Minibinder design against a DUF5615 domain-containing protein

The binder covers a strand, an adjoining loop and a neighboring helical patch on its target, a DUF5615 domain-containing protein from Bacteroidota. None of these binders has been made or assayed, and all structures and outcomes are computed.

Target sequence: MKFLIDAQLPKALAVFMREKGIDAVHTLELPNRNATKDSEIRMLSMANERIVISKDADFYDSYTAKQEPYKLVYLTIGNLSNKDLLHLFDKNLGHLMAVLERSSVVEMNQHFLITLF

Starting binder, 73 residues: SEEARRLALMPVSIVERLLGDEVEERIREIKRRLENGEDVSSEEAYRIYAENGITVTPLTDDTFLIVRHRPPQ

Predicted complex (target, then binder):
């Protein structure tokens, strides 16, 4: 199971996931870094079967319209500190990965994991 | 109950997206009753979701797993 983390989220999340042995790449680690377009993220997601993690509704909208990216974790949270964001993932990552085996889009906030597709 | 209170904290926009306006109003009524200090059973809240193809499972003290058994239209 592989992840691609959108640039609006901290690189620390990708590092945290890799420290747990999970294949996770942050958008700033890609060749185009902060110039990486959403269309490039969707293309890499489809080509490499990377689950996109993002707060951006545009990825949810593109999934409903044309089933891109490959899979999506849609974060509907406010602005969290890096510490609070990592804690949220530390708490829920096991359940999130289990749900992503059978679901293509999962919404996540402080209180809910919601299978959307 | 405390579980019913936690369920009623589900954002209305999520309920509307998944379930439609009629079900949303039933959930808003539960929230109103809780705000007025009434004791609302968790079974009532779970029944509304279950009737609409949604399973709600407690994961932690403050986190729920919500599974939709039908794809959205």
């Amino acid at each position: 199971m592989k992840f691609l983390i959108d640039a609006q989220l901290p690189k620390a999340l990708a590092v945290f996931m890799r420290e747990k042995g999970i294949d996770a790449v942050h958008t700033l680690e890609l060749p185009n870094r902060n110039a990486t377009k959403d269309s490039e993220i969707r293309m890499l997601s489809m080509a490499n079967e990377r689950i996109v993690i993002s707060k951006d509704a545009d990825f949810y909208d593109s999934y409903t319209a044309k089933q891109e990216p490959y899979k999506l974790v849609y974060l509907t949270i406010g602005n969290l500190s890096n510490k609070d964001l990592l804690h949220l993932f530390d708490k829920n990552l096991g359940h999130l990965m289990a749900v992503l085996e059978r679901s293509s889009v999962v919404e996540m906030n402080q209180h809910f994991l919601i299978t959307l597709f | 109950s405390e579980e019913a209170r936690r369920l009623a904290l589900m954002p209305v926009s999520i309920v509307e997206r998944l379930l439609g306006d009629e079900v949303e109003e039933r959930i808003r009524e539960i929230k109103r009753r809780l705000e007025n200090g009434e004791d609302v059973s968790s079974e009532e809240a779970y029944r509304i979701y279950a009737e609409n193809g949604i399973t709600v499972t407690p994961l932690t003290d403050d986190t729920f797993l919500i599974v939709r058994h039908r794809p959205p239209q």

The binder's second strand pairs with the target backbone from His111 to Thr115, while its first helix lies over target Glu107, Phe112 and Ile114. Each design is compared with its parent, the best design up to that point.

Design 1. What does T60S do in the binder's first strand? Prediction: The ranking is essentially unchanged, and the parent stays. Threonine and serine both only graze target Lys91, so the methyl group seems to matter little. Elsewhere, binder Pro11 loses contact with target Phe112.

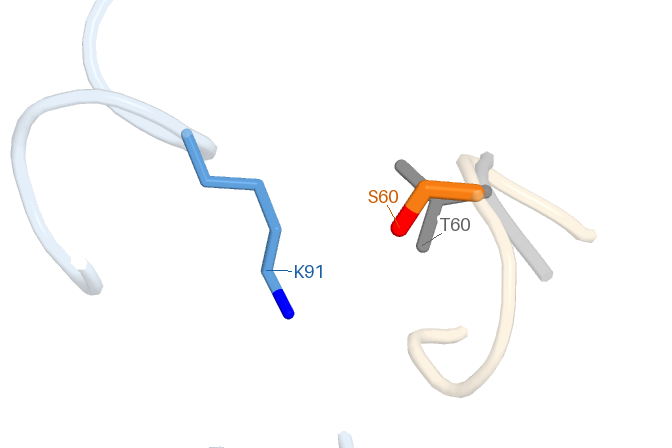
T60S beside target Lys91, with the old side chain gray, the new one orange and the target blue. Each close-up shows one of several predicted models, with close polar atoms joined by dashes; some don't hold up in repeat predictions, and the text doesn't count them.

Design 2. How does T63D fare in the second strand? Prediction: It ranks lower and is dropped. Binder Thr63 rests against target His111, whereas the aspartate variant cannot be placed reliably. Trading a branched, strand-friendly residue for a charged one may be the cost.

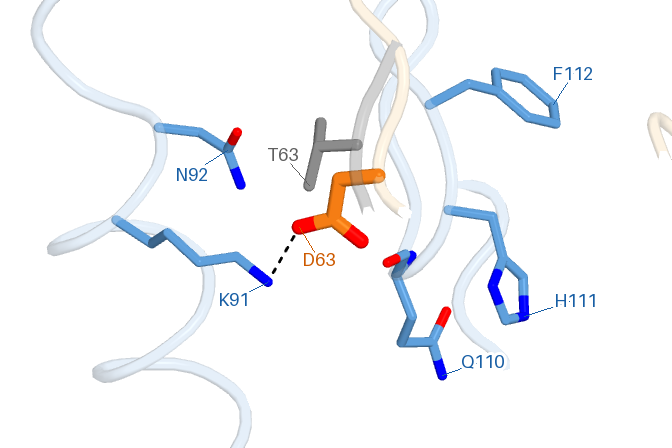
T63D with target Lys91, Asn92, Gln110, His111 and Phe112.

Design 3. What about T63N at the same position? Prediction: Predicted affinity decreases, so Thr63 stays. Its contact with target His111 again gives way to an uncertain binding arrangement. Since asparagine is neutral, the loss of threonine's shape or strand preference fits both results better than charge does.

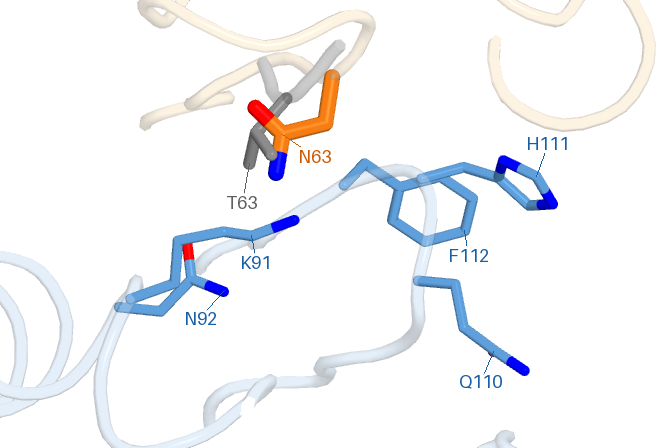
T63N with target Lys91, Asn92, Gln110, His111 and Phe112.

Design 4. What follows from F64K and R68E in the second strand? Prediction: The pair is computed to be unfavorable and is discarded. In the parent, Phe64 lies against target Phe112 and forms backbone hydrogen bonds with His111 and Leu113, while binder Arg68 hydrogen-bonds to target Thr115. The variant has no dependable pose. Lysine may suit the aromatic patch poorly, but either change could be responsible.

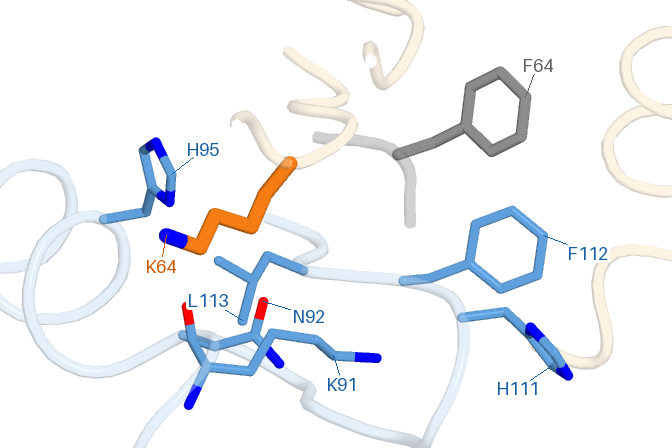
F64K laid onto the parent's pose, with target Lys91, Asn92, His95, His111, Phe112 and Leu113.

Design 5. How do R6Q and M10Q fare in the first helix? Prediction: This design ranks far higher and becomes the parent. Binder Arg6 only brushes target Phe112, and Gln6 makes no lasting contact. Gln10 lies against Phe112 as Met10 does in the starting binder. Binder Leu7 and Asp62 now pack against target His111 in place of Thr63. The binder may be seated better, though neither change can be credited alone.

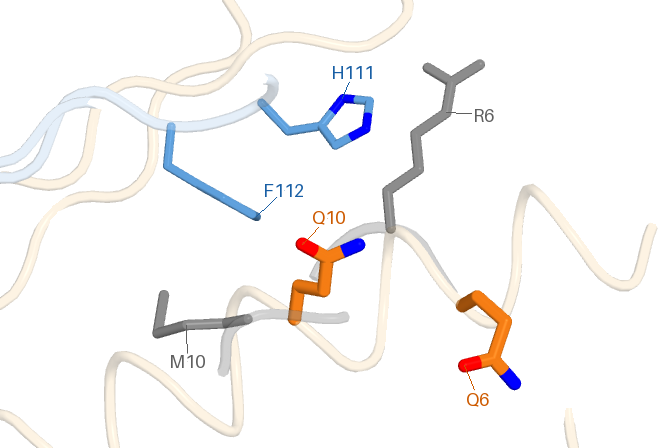
R6Q and M10Q with target His111 and Phe112.

Design 6. What does V67T do in the second strand? Prediction: Predicted affinity increases, and the change is carried forward. Threonine keeps valine's branched shape while replacing a methyl with a hydroxyl. Both merely skim target Thr115, so the contacts do not explain the gain.

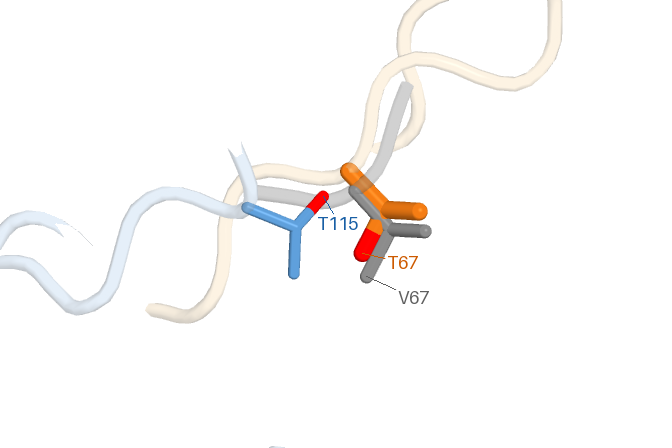
V67T beside target Thr115.

Design 7. What happens with L18D in the first helix and T67F in the second strand? Prediction: The design ranks far lower and is set aside. The parent's Leu18 sits against target Ile114, and its Thr67 lightly touches target Thr115. The variant cannot be positioned with confidence. A carboxylate beside nonpolar Ile114 could be costly, as could the bulky new ring.

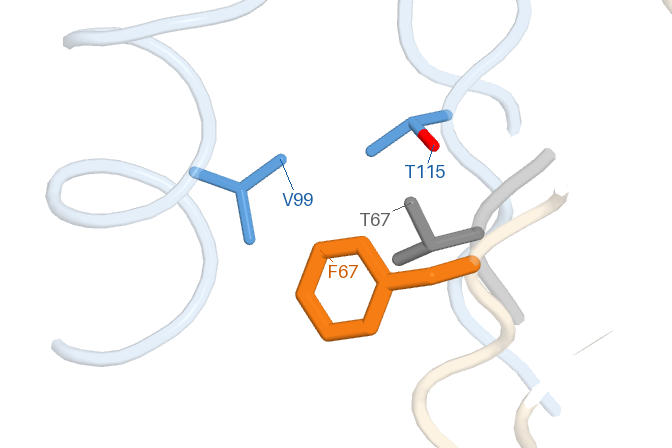
T67F with target Val99 and Thr115.

Design 8. How does L65M fare in the second strand? Prediction: Modelled affinity decreases, and leucine is retained. Binder Leu65 nestles against target Val99 and Leu113, which methionine only grazes. Although binder Thr63 regains contact with target His111, branched leucine appears to fill this hydrophobic patch better.

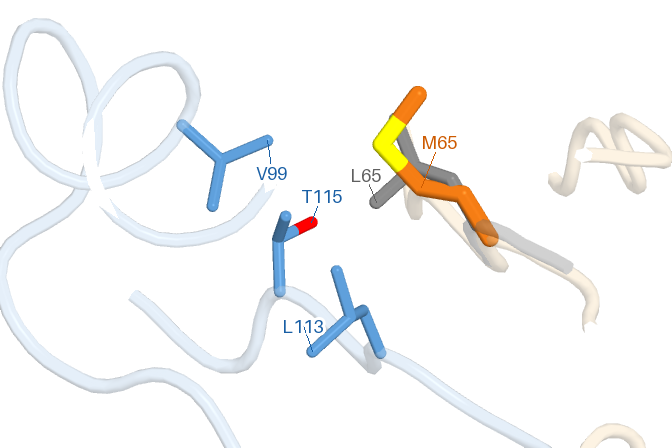
L65M with target Val99, Leu113 and Thr115.

Design 9. What if L65M comes with R68A on the same strand? Prediction: The pair is computed to be strongly unfavorable and is not kept. Met65 again scarcely reaches target Val99 and Leu113. Ala68 forms backbone hydrogen bonds with target Thr115 and Phe117, where this parent's Arg68 only brushes Thr115. The binder shifts, gaining contacts with target Leu113 and Leu116. Its Leu7 moves from target His111 to Phe112, which its Pro11 and Ile14 leave. Comparison with design 8 suggests that R68A deepens the loss despite the new bonds.

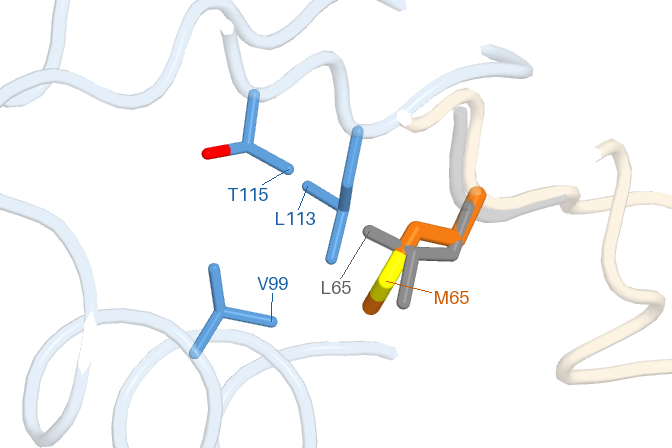
L65M in the paired design, with target Val99, Leu113 and Thr115.

Design 10. What comes of L18M in the first helix with T63E in the second strand? Prediction: Predicted affinity decreases sharply, so the parent stands. Met18 preserves leucine's contact with target Ile114. Glu63 lies against target Lys91 and forms a salt bridge with it, where Thr63 makes only glancing contacts, but binder Asp62 loses its own bridge to that lysine. The acids may compete, although methionine's share in the loss is unknown.

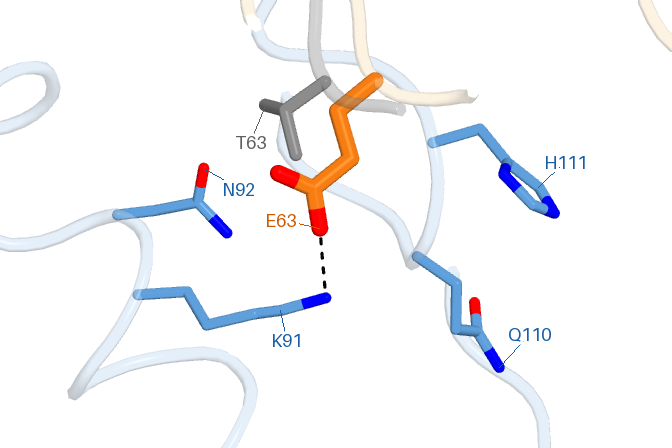
T63E with target Lys91, Asn92, Gln110 and His111.

Design 11. How do R17G in the first helix and F64D in the second strand fare? Prediction: They rank far lower and are dropped. The parent's Arg17 forms a salt bridge with target Glu107, and its Phe64 meets target Phe112. No reliable pose emerges for the variant. Glycine cannot make that bridge and aspartate offers no aromatic surface, so both may contribute.

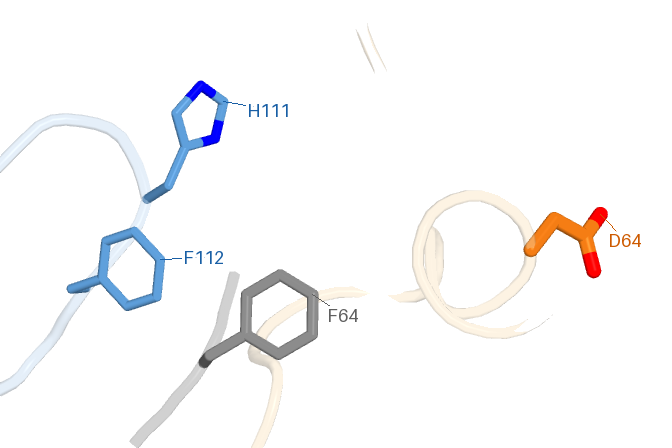
F64D laid onto the parent's pose, with target His111 and Phe112.

Design 12. What does P11E do in the first helix? Prediction: Predicted affinity increases greatly, making this the new parent. Proline and glutamate both lie against target Phe112, so the contacts offer no clear reason. Proline lacks the backbone amide hydrogen used in helical bonding, and replacing it may steady the helix.

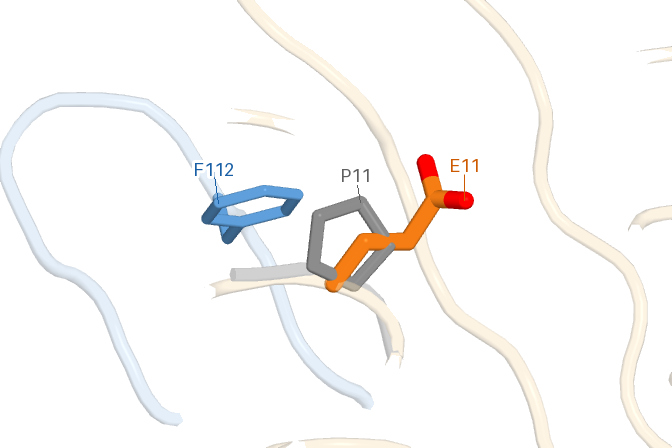
P11E beside target Phe112.

Design 13. What follows from R17H in the first helix and I66Q in the second strand? Prediction: The combination is computed to be highly unfavorable and is discarded. The parent's Arg17 pairs with target Glu107, while its Ile66 covers target Phe112 and Ile114 and bonds to the backbone of Leu113 and Thr115. The variant's placement is uncertain. The shorter, mostly neutral histidine may forfeit the salt bridge, and polar glutamine may suit the hydrophobic surface poorly.

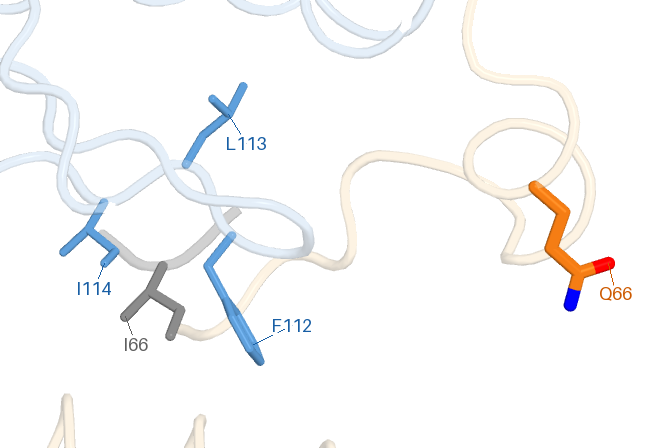
I66Q laid onto the parent's pose, with target Phe112, Leu113 and Ile114.

Design 14. What happens with F64I and I66W in the second strand? Prediction: The design ranks far lower, leaving the parent in place. Both positions keep their packing partners and backbone pairing. Trp66 adds a hydrogen bond to target Thr115, and binder Thr63 gains one to target Asn92. However, binder Leu7 leaves target His111, and binder Gln10 and Glu11 leave target Phe112. The reshaped strand surface may crowd the helix away.

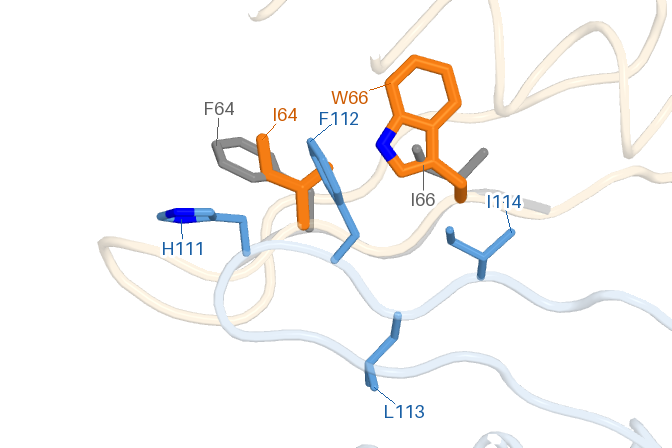
F64I and I66W with target His111, Phe112, Leu113 and Ile114.

Design 15. How does T55V fare in the first strand? Prediction: It ranks about level with the parent and is not adopted. Neither side chain holds a steady contact with the target, which may explain the indifference, although binder Thr67 now settles against target Thr115.

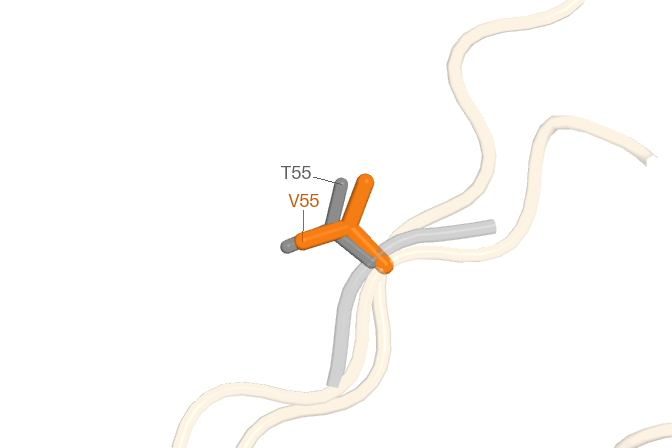
T55V, with no target residue near enough to draw.

Design 16. What does E11Q do in the first helix? Prediction: Computed affinity is about the same, and Glu11 stays. Glutamine rests against target Phe112 just as glutamate does. This suggests that the gain in design 12 owes more to replacing proline than to adding negative charge.

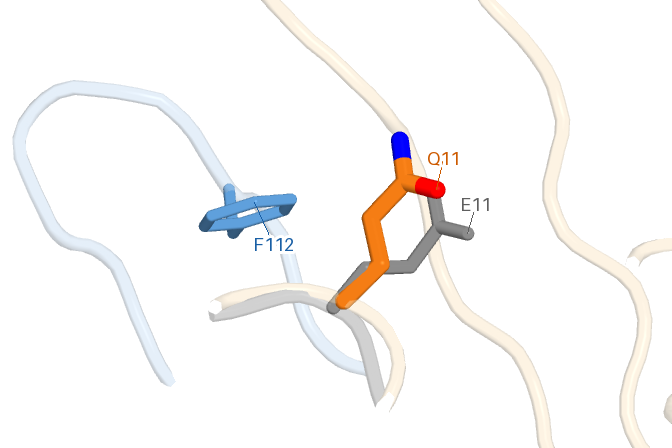
E11Q beside target Phe112.

Design 12 is the best overall. It carries R6Q, M10Q, P11E and V67T, ranks far higher than the starting binder, and has a confidently predicted interface.

Final binder: SEEARQLALQEVSIVERLLGDEVEERIREIKRRLENGEDVSSEEAYRIYAENGITVTPLTDDTFLITRHRPPQ

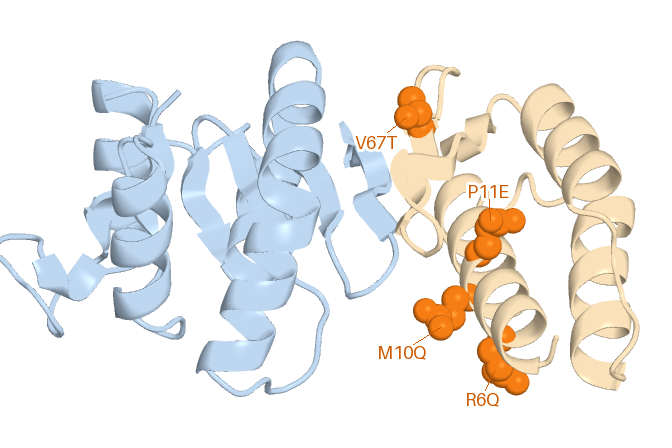
The final complex, with the target pale blue, the binder pale orange and the side chains from R6Q, M10Q, P11E and V67T as orange spheres.

What does this target want from a binder? The predictions favor a strand that pairs with target His111, Leu113 and Thr115 through the backbone of binder Phe64 and Ile66. These hydrophobic side chains together cover target Phe112 and Ile114, while branched Leu65 between them meets target Val99 and Leu113. Nearby, binder Leu59 rests on target His95. Salt bridges flank this core, from binder Arg17 to target Glu107 and from binder Asp62 to target Lys91.

In the binder's helix, the favored arrangement puts nonpolar Leu7 against target His111, and Ile14 and Leu18 against target Ile114. It has glutamines at 6 and 10, tried only together, and glutamate or glutamine in place of proline at 11. On the second strand, threonine is preferred at 63 and 67. The predictions discourage methionine at 65 and aspartate or asparagine at 63. With less certainty, because the changes come in pairs, they also discourage charge at 18 or 64, polar or oversized side chains at 66, and giving up either salt bridge. Extra hydrogen bonds do not appear to compensate for disturbed packing around target His111 and Phe112.